# Designing a minibinder against 8-oxo-dGTP diphosphatase

The target, 8-oxo-dGTP diphosphatase: MQRYAGVVARYDGMVALVREEYHAWDAPYWNLPSGAVEDGEVPASGAARELREESGLRAAAGELELVWTTRTVADGRATSRSWNYLVDVADPAFAVDDPDGSVMEVRWFPVPDAVRLLGEMPYPPIAVPAVDYLTSGVPGRNWVFTLADANWTWSS

The starting binder, 65 residues long: MKKKMKKEEFEEYVEEMMAELKKATTKEEIKEIWSEFFESPTFDDISLAIVLSKLFIKFYKRIKD

Computed backbone of the complex, before any changes:
């Protein structure tokens, strides 16, 4: 079971996104600052750590507000969970500490641009809840995403 | 304790899966390849889940059946 944490980090009405690039057959994509929750780490601490590592933005784990969760099920097996948080950061300065080189850049976007970019990313368990939250402002959804016969379906 | 995959290691893993997907001729073979690569990760990286699911969907849908 993989465990992930992500952050909607805000400053002055803007949302921070990170750009990652892997393999040339696939285009770079924008995502929320996010990553794996480590063994023995609570999700909010993982979210704060990933925010710092991928963007340089600082927030204590206790400042993060949980705003949605996801579970994924592939071929009848639970495969992952995610916890996704909102935080308003005090210092907007970026600094990427990504020694493995996958994060290419980090930027502030107005919400409409962040919605468009997140809607283009090719993974419904990330794109769908992020777009829903950024467009509706409604927290507290617990999403279930199912991959069956190469089709994603979901409920919340 | 888990580390993010290095870009070259990630790309090699994806190329390996893609090479197997190209050999497959049935939807069941595509599902078997998906299970092998997704169930036995050497690294724990959300970007891996994103790319592997995209590859699975692409090759699964190209098989007539």
């Amino acid at each position: 079971m993989q465990r992930y944490a992500g952050v909607v980090a805000r400053y002055d009405g803007m949302v921070a996104l990170v750009r990652e690039e892997y393999h040339a057959w696939d285009a770079p994509y924008w995502n929320l600052p996010s990553g794996a929750v480590e063994d023995g780490e609570v999700p909010a601490s993982g979210a704060a750590r990933e925010l710092r590592e991928e963007s340089g933005l600082r927030a204590a784990a206790g400042e993060l507000e949980l705003v949605w969760t996801t579970r994924t099920v592939a071929d009848g097996r639970a495969t992952s969970r995610s916890w996704n948080y909102l935080v308003d950061v005090a210092d907007p300065a970026f600094a990427v500490d990504d020694p493995d080189g996958s994060v290419m850049e980090v930027r502030w976007f107005p919400v409409p641009d962040a919605v468009r970019l997140l809607g283009e990313m090719p993974y419904p368990p990330i794109a769908v809840p992020a777009v829903d939250y950024l467009t509706s402002g409604v927290p507290g959804r617990n999403w279930v995403f199912t991959l069956a016969d190469a089709n994603w379906t979901w409920s919340s | 304790m888990k580390k993010k995959m290095k870009k070259e290691e990630f790309e090699e893993y994806v190329e390996e899966m893609m090479a197997e997907l190209k050999k497959a001729t049935t939807k069941e073979e595509i599902k078997e390849i998906w299970s092998e690569f997704f169930e036995s990760p050497t690294f724990d990286d959300i970007s891996l889940a994103i790319v592997l699911s995209k590859l699975f969907i692409k090759f699964y849908k190209r098989i007539k059946d």

Binder helix 1 lies against the target loop carrying Y22, H23 and W25, while helix 2 reaches target R77, T79, L147 and D149. Helix 3 runs from target Y4 past M121, P122, Y123 and I126 to A150. All structures and effects on binding described here come from computation, not experiment.

Each design is compared with the reference, the best binder so far, initially the starting sequence. Replacements always refer to the binder.

## 1. F10Y + S35N

The F10Y + S35N variant is predicted to bind neither more nor less strongly than the reference. Tyrosine in helix 1 preserves the phenylalanine's packing against target Y22. In helix 2, S35 only grazes target D75, and asparagine finds no lasting partner. Neither replacement is kept.

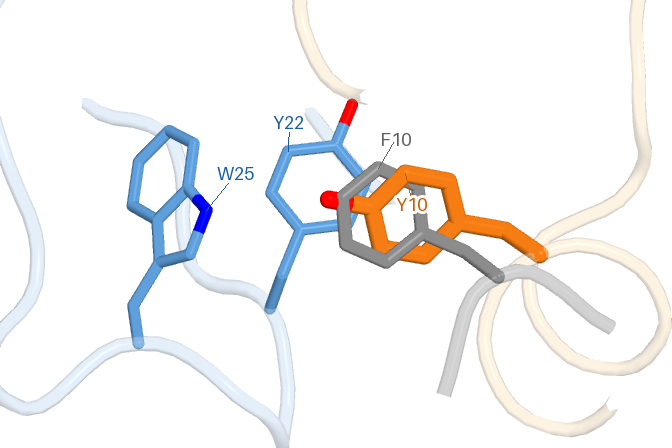
F10Y near target Y22 and W25, with the old side chain gray, the new one orange and target residues blue. Each close-up shows one of several predicted models, with close polar atoms joined by dashes; the description keeps to bonds found in a majority of the models.

## 2. D45K

The binder with D45K matches the reference in predicted binding. This loop aspartate skims target Y4 and Y22, whereas lysine forms a salt bridge with target D100. The bridge brings no net benefit, perhaps because pairing charges costs them hydration, and D45 stays.

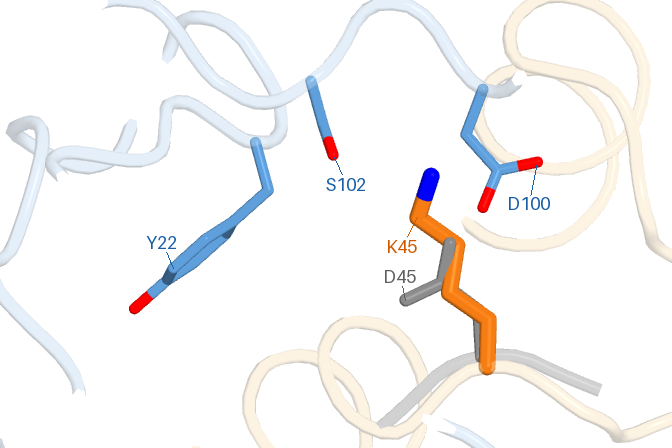
D45K with target Y22, D100 and S102.

## 3. K6N

The K6N variant is expected to bind as strongly as the reference. Lysine and asparagine both just brush target D100 from the N-terminal loop, so the charge here seems to contribute little. The reference is unchanged.

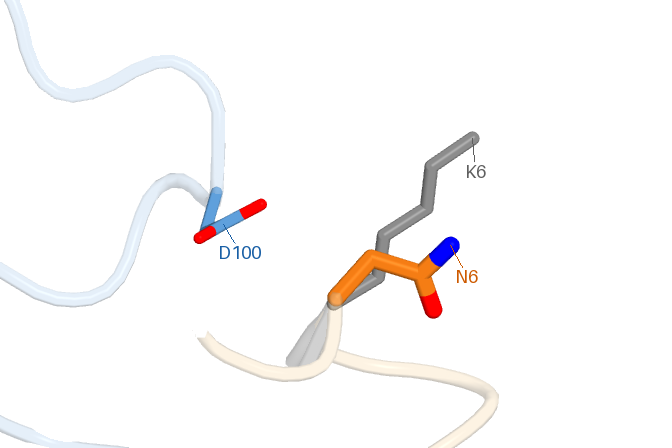
K6N beside target D100.

## 4. M1N

Computationally, the binder carrying M1N binds comparably to the reference. The terminal methionine has no stable target contact, and asparagine makes only glancing ones with target E38, R49 and E53. It is not adopted.

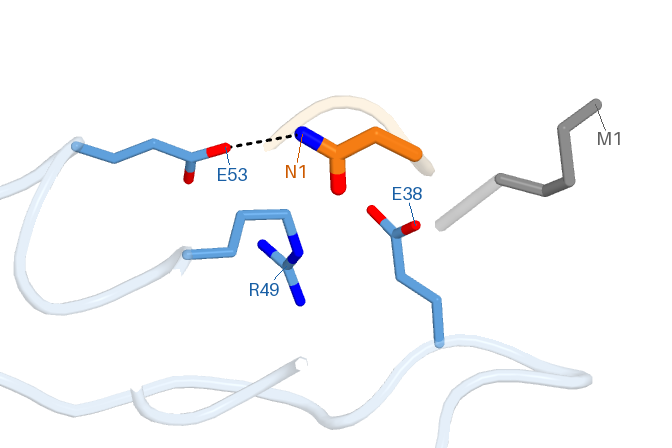
M1N with target E38, R49 and E53.

## 5. I46M

Against the reference, I46M likely ties on predicted binding. Both side chains rest against target Y4 and I126 from helix 3, suggesting that this spot accepts either a branched or a flexible hydrophobic group. Isoleucine stays.

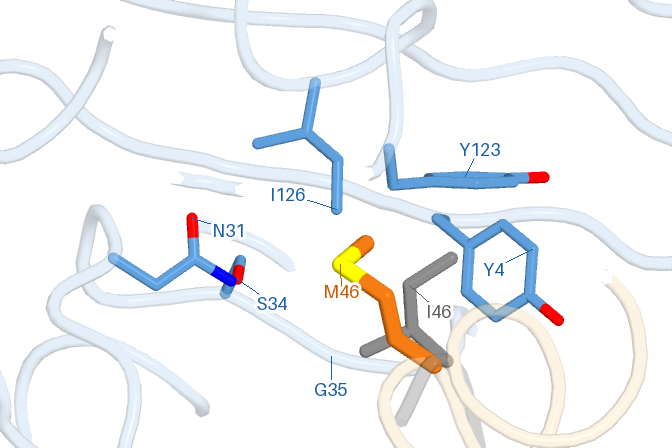
I46M among target Y4, N31, S34, G35, Y123 and I126.

## 6. D44R

Modelling D44R suggests much better binding to the target. In the loop before helix 3, aspartate hardly reaches target Q2, Y4 and A36, while the longer arginine packs against Q2 and A36. The charge reversal may also suit the nearby acidic target residues E38 and D39.

Neighbouring binder residues engage too: F43 gains a backbone hydrogen bond to target Y4 and packing on T79, and F38 meets target A74. Some helix 3 contacts with target Y29 and A150 lapse, but a better-seated loop plausibly outweighs them. D44R becomes the reference.

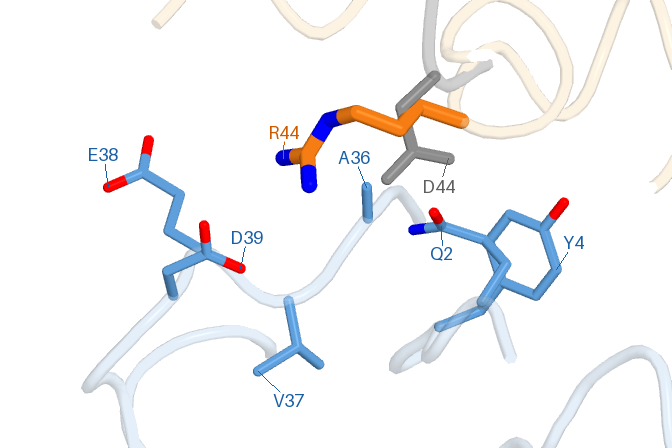
D44R with target Q2, Y4, A36, V37, E38 and D39.

## 7. I50Y

Built from this reference, the I50Y variant is predicted to be by far the weaker binder. I50, in helix 3, nestles against target M121, Y123 and I126. With tyrosine the complex cannot be modelled confidently, so crowding by the larger ring is only a possible explanation. I50 is retained.

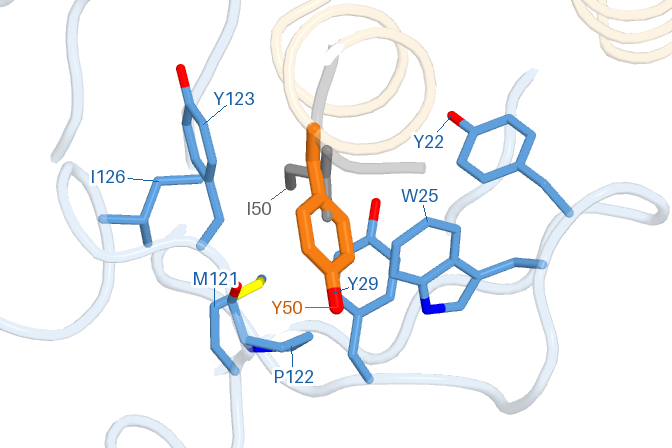
I50Y with target Y22, W25, Y29, M121, P122, Y123 and I126.

## 8. F43T + S53L

The binder with F43T + S53L underperforms the reference in the prediction. Threonine keeps the loop's backbone hydrogen bond to target Y4 but gives up the ring's packing on Q2, T79 and S80. In helix 3, leucine retains the serine's contact with target Y123 and adds W152. Losing the ring may be the cost, though the pair cannot be separated, and both are dropped.

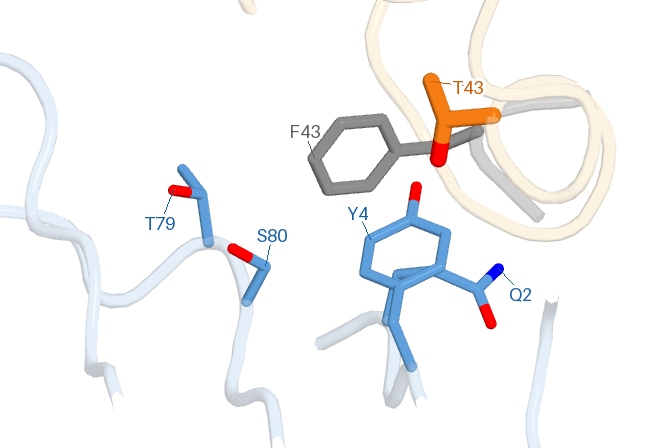
F43T with target Q2, Y4, T79 and S80.

## 9. I50A

The I50A variant is expected to bind less strongly than the reference. Alanine touches target W25 and Y123 but no longer reaches M121 or I126, and binder K54 loses its polar links to target D26 and Y29. Together with the tyrosine result, this suggests a hydrophobic site suited to a medium-sized side chain. Isoleucine remains.

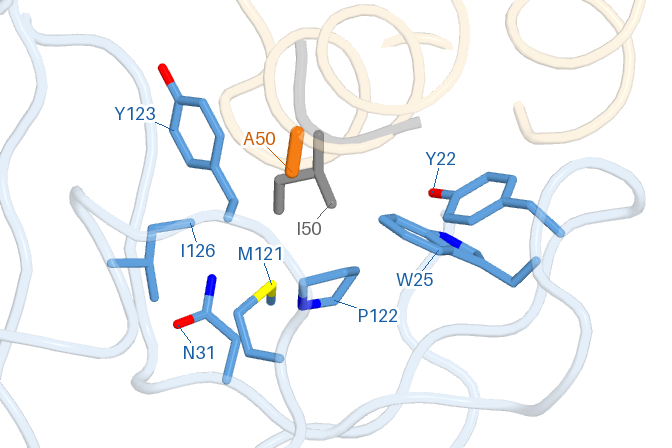
I50A with target Y22, W25, N31, M121, P122, Y123 and I126.

## 10. F43L

Computationally, the binder carrying F43L binds far less favorably than the reference. Leucine only grazes target Q2 and Y4, losing both the phenylalanine's packing and the backbone hydrogen bond, while binder R44 leaves target A36. Hydrophobicity alone appears insufficient, and the flat ring may be what seats this loop. F43 stays.

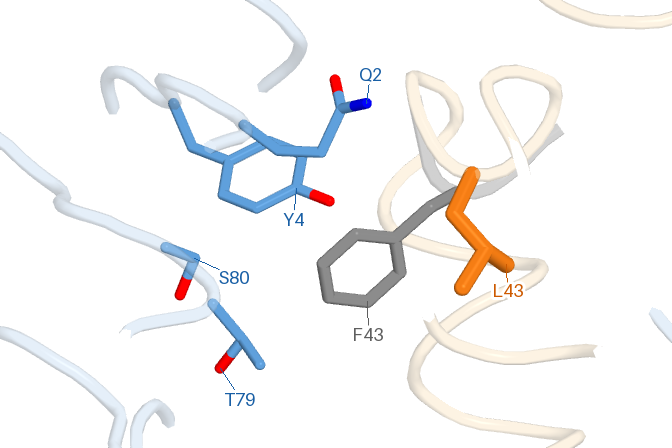
F43L with target Q2, Y4, T79 and S80.

## 11. F10D + Y60L

Against the reference, F10D + Y60L likely loses on predicted binding. Aspartate in helix 1 largely gives up the phenylalanine's packing on target Y22. Late in helix 3, leucine keeps the contact with target A150 but loses the tyrosine's packing and hydrogen bond with D149. Either loss could be responsible, and neither replacement is kept.

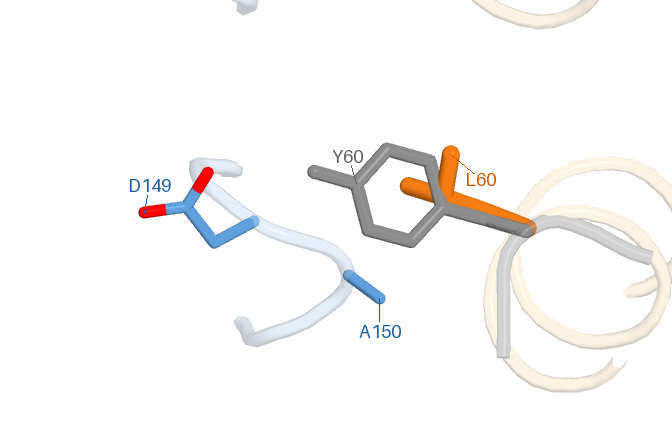
Y60L beside target D149 and A150.

## 12. F43P + R44A

Modelling F43P + R44A suggests poorer binding to the target. Proline, which has no amide hydrogen to donate, loses the backbone bond to target Y4 and merely brushes Q2. Alanine is too short to reproduce the arginine's packing on target Q2 and A36. The contacts do not explain why this pair costs less than F43L alone. The reference stands.

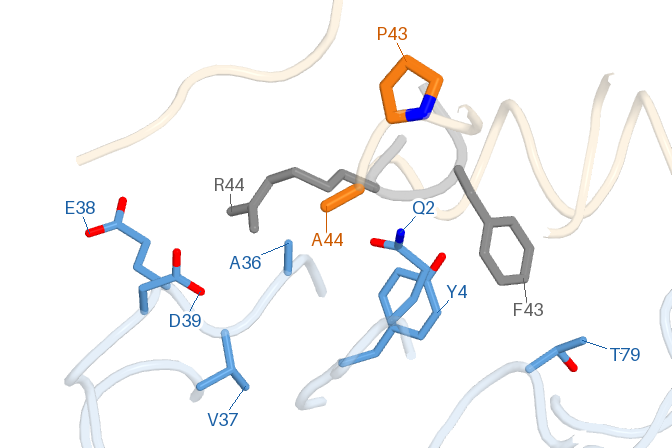
R44A and F43P with target Q2, Y4, A36, V37, E38, D39 and T79.

## 13. K7Y

The K7Y variant is predicted to be much the weaker binder of the two. K7, in helix 1, has only faint contacts with target E21, G101 and S102, yet tyrosine leaves no reliable model of the complex. Those contacts do not account for so large an effect, and lysine is retained.

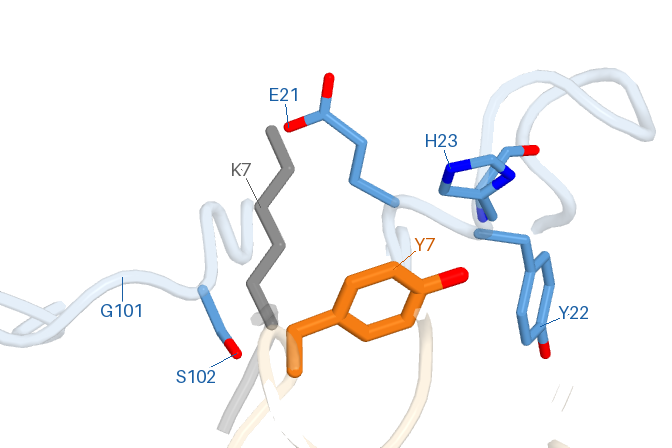
K7Y, laid onto the earlier design's pose, with target E21, Y22, H23, G101 and S102.

## 14. E11D + F38L

The binder with E11D + F38L is predicted to outbind the reference. The shorter acid in helix 1 still lies against target H23, and leucine in helix 2 keeps target T79 while releasing A74. Binder L55 also picks up target W25. Two smaller side chains may let the helices settle better, but the contacts give no clear cause, and neither replacement can be credited alone. Both enter the reference.

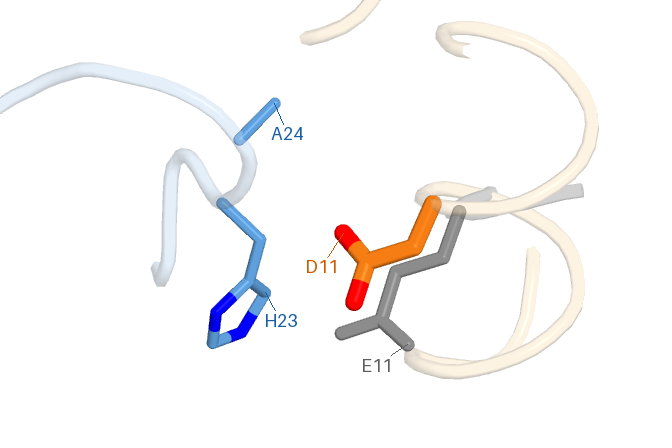
E11D beside target H23 and A24.

## 15. A49L

The A49L variant is expected to bind more strongly than the updated reference. Alanine in helix 3 scarcely reaches target Y123, whereas leucine packs against both Y4 and Y123, probably filling spare room by the two rings. Binder I46 trades target I126 for S34 and G35, and binder I57 leaves target L147. A49L is carried forward.

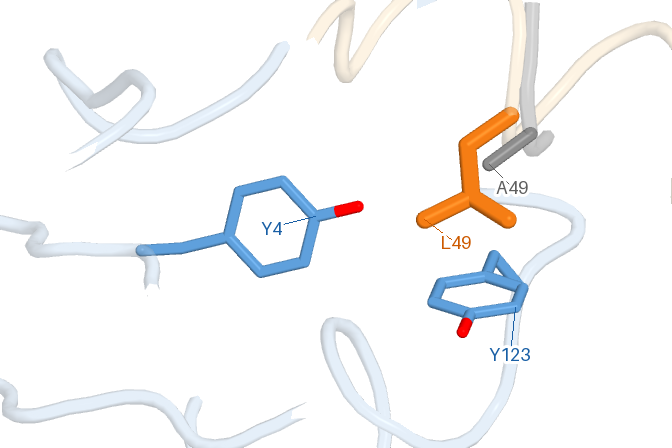
A49L with target Y4 and Y123.

## 16. I46R

Computationally, the binder carrying I46R binds unfavorably compared with the reference. Isoleucine sits against target Y4, S34 and G35, while arginine packs on Y4 and I126 and hydrogen-bonds to S34. Binder K4 also loses its salt bridge to target E20. Since methionine is tolerated in an earlier background, burying a charge seems a likelier problem than length alone. I46 stays.

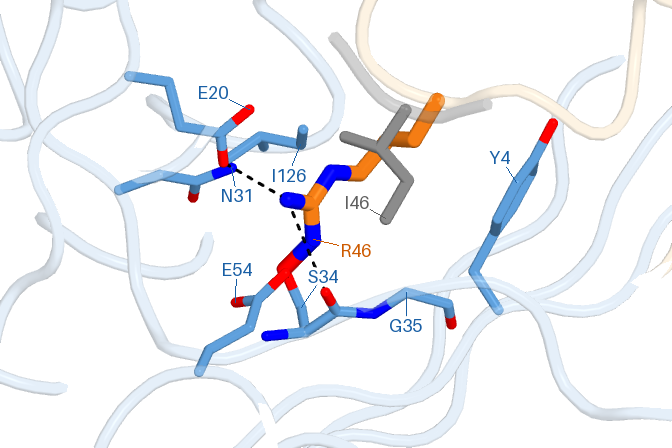
I46R with target Y4, E20, N31, S34, G35, E54 and I126.

## 17. P41G + I46R

Against the reference, P41G + I46R likely loses on predicted binding. The loop proline has no persistent target contact, and glycine adds a backbone hydrogen bond to target Q2. Arginine again trades target S34 and G35 for I126, while binder L49 and I50 lose target Y4 and M121, respectively. The new bond apparently cannot offset the arginine, and the pair is discarded.

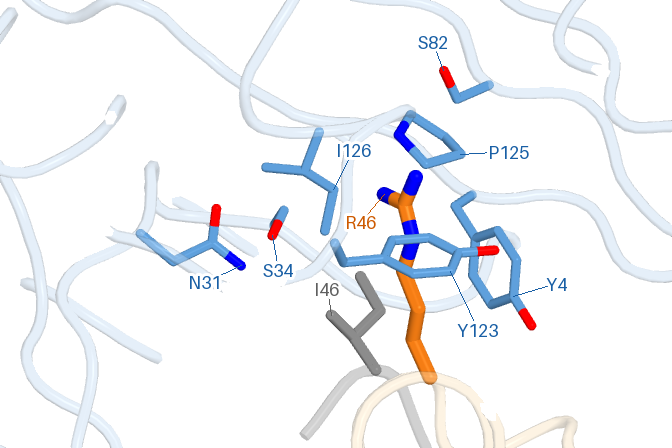
I46R with target Y4, N31, S34, S82, Y123, P125 and I126.

## 18. T42N + I46R

Modelling T42N + I46R suggests much poorer binding to the target. Neither threonine nor asparagine at loop position 42 holds a target contact, and arginine packs on target Y4 and I126 without bonding to S34. The deficit exceeds that of I46R alone, possibly through a change in loop shape, though the contacts leave this unresolved. Neither is kept.

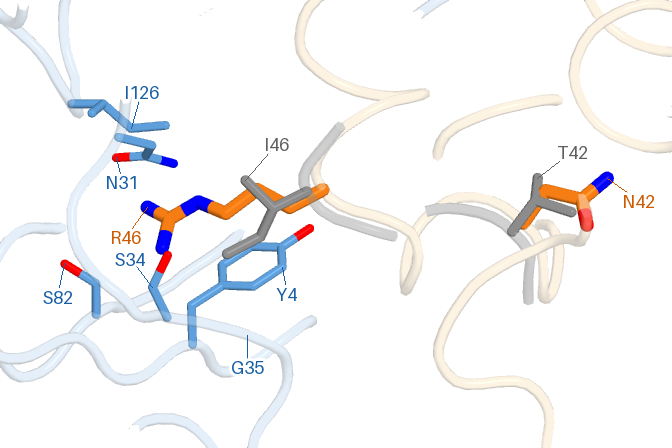
I46R, in the design with T42N, among target Y4, N31, S34, G35, S82 and I126.

## 19. I46R + I50A

The I46R + I50A variant is predicted to bind far more weakly than the reference. Arginine again lies on target Y4 and I126. Where I50 packs against target Y29, M121, P122, Y123 and I126, alanine keeps only Y123, and binder S47 loses its hydrogen bond to Y29. Each replacement is unfavorable alone, and their costs appear to accumulate. The reference stands.

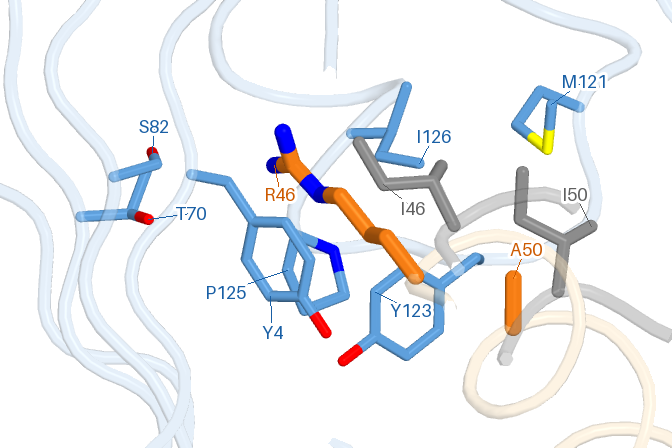
I46R and I50A with target Y4, T70, S82, M121, Y123, P125 and I126.

## What the target wants

The best binder is design 15, which carries E11D + F38L + D44R + A49L. Its complex is modelled confidently, and it is predicted to bind far better than the starting binder.

Its sequence: MKKKMKKEEFDEYVEEMMAELKKATTKEEIKEIWSEFLESPTFRDISLLIVLSKLFIKFYKRIKD

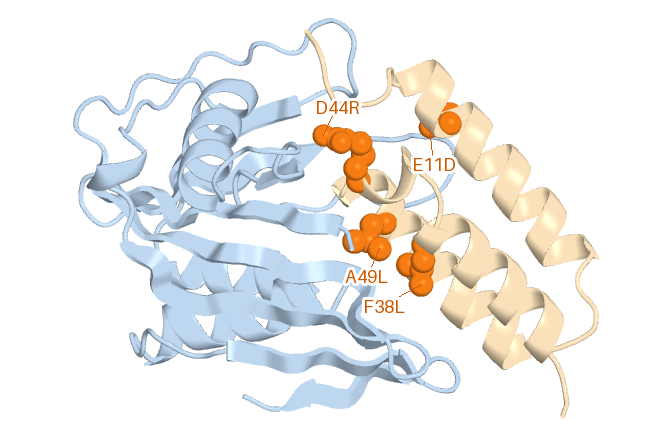
The whole final complex, with the target pale blue, the binder pale orange and side chains that differ from the start as orange spheres.

The predictions favor a hydrophobic face on binder helix 3: an uncharged, nonpolar residue at 46 against target Y4, leucine at 49 against Y4 and Y123, and isoleucine at 50 against M121, P122, Y123 and I126. In the preceding loop they favor phenylalanine at 43, packed on target Q2, T79 and S80 with its backbone bonded to Y4. Next to it, arginine at 44 brings the largest predicted gain, and in the final model it lies on target A36 and pairs with E38.

Toward the edges, the evidence comes from paired replacements. It supports D11 with L38, and keeping an aromatic residue at 10 against target Y22 along with Y60 against target D149.

The models argue against arginine at 46, alanine or tyrosine at 50, removing the ring at 43, and tyrosine at 7. An extra salt bridge or hydrogen bond does not by itself ensure better predicted binding, and the clearest gains come from longer side chains at positions that previously fall just short of the target.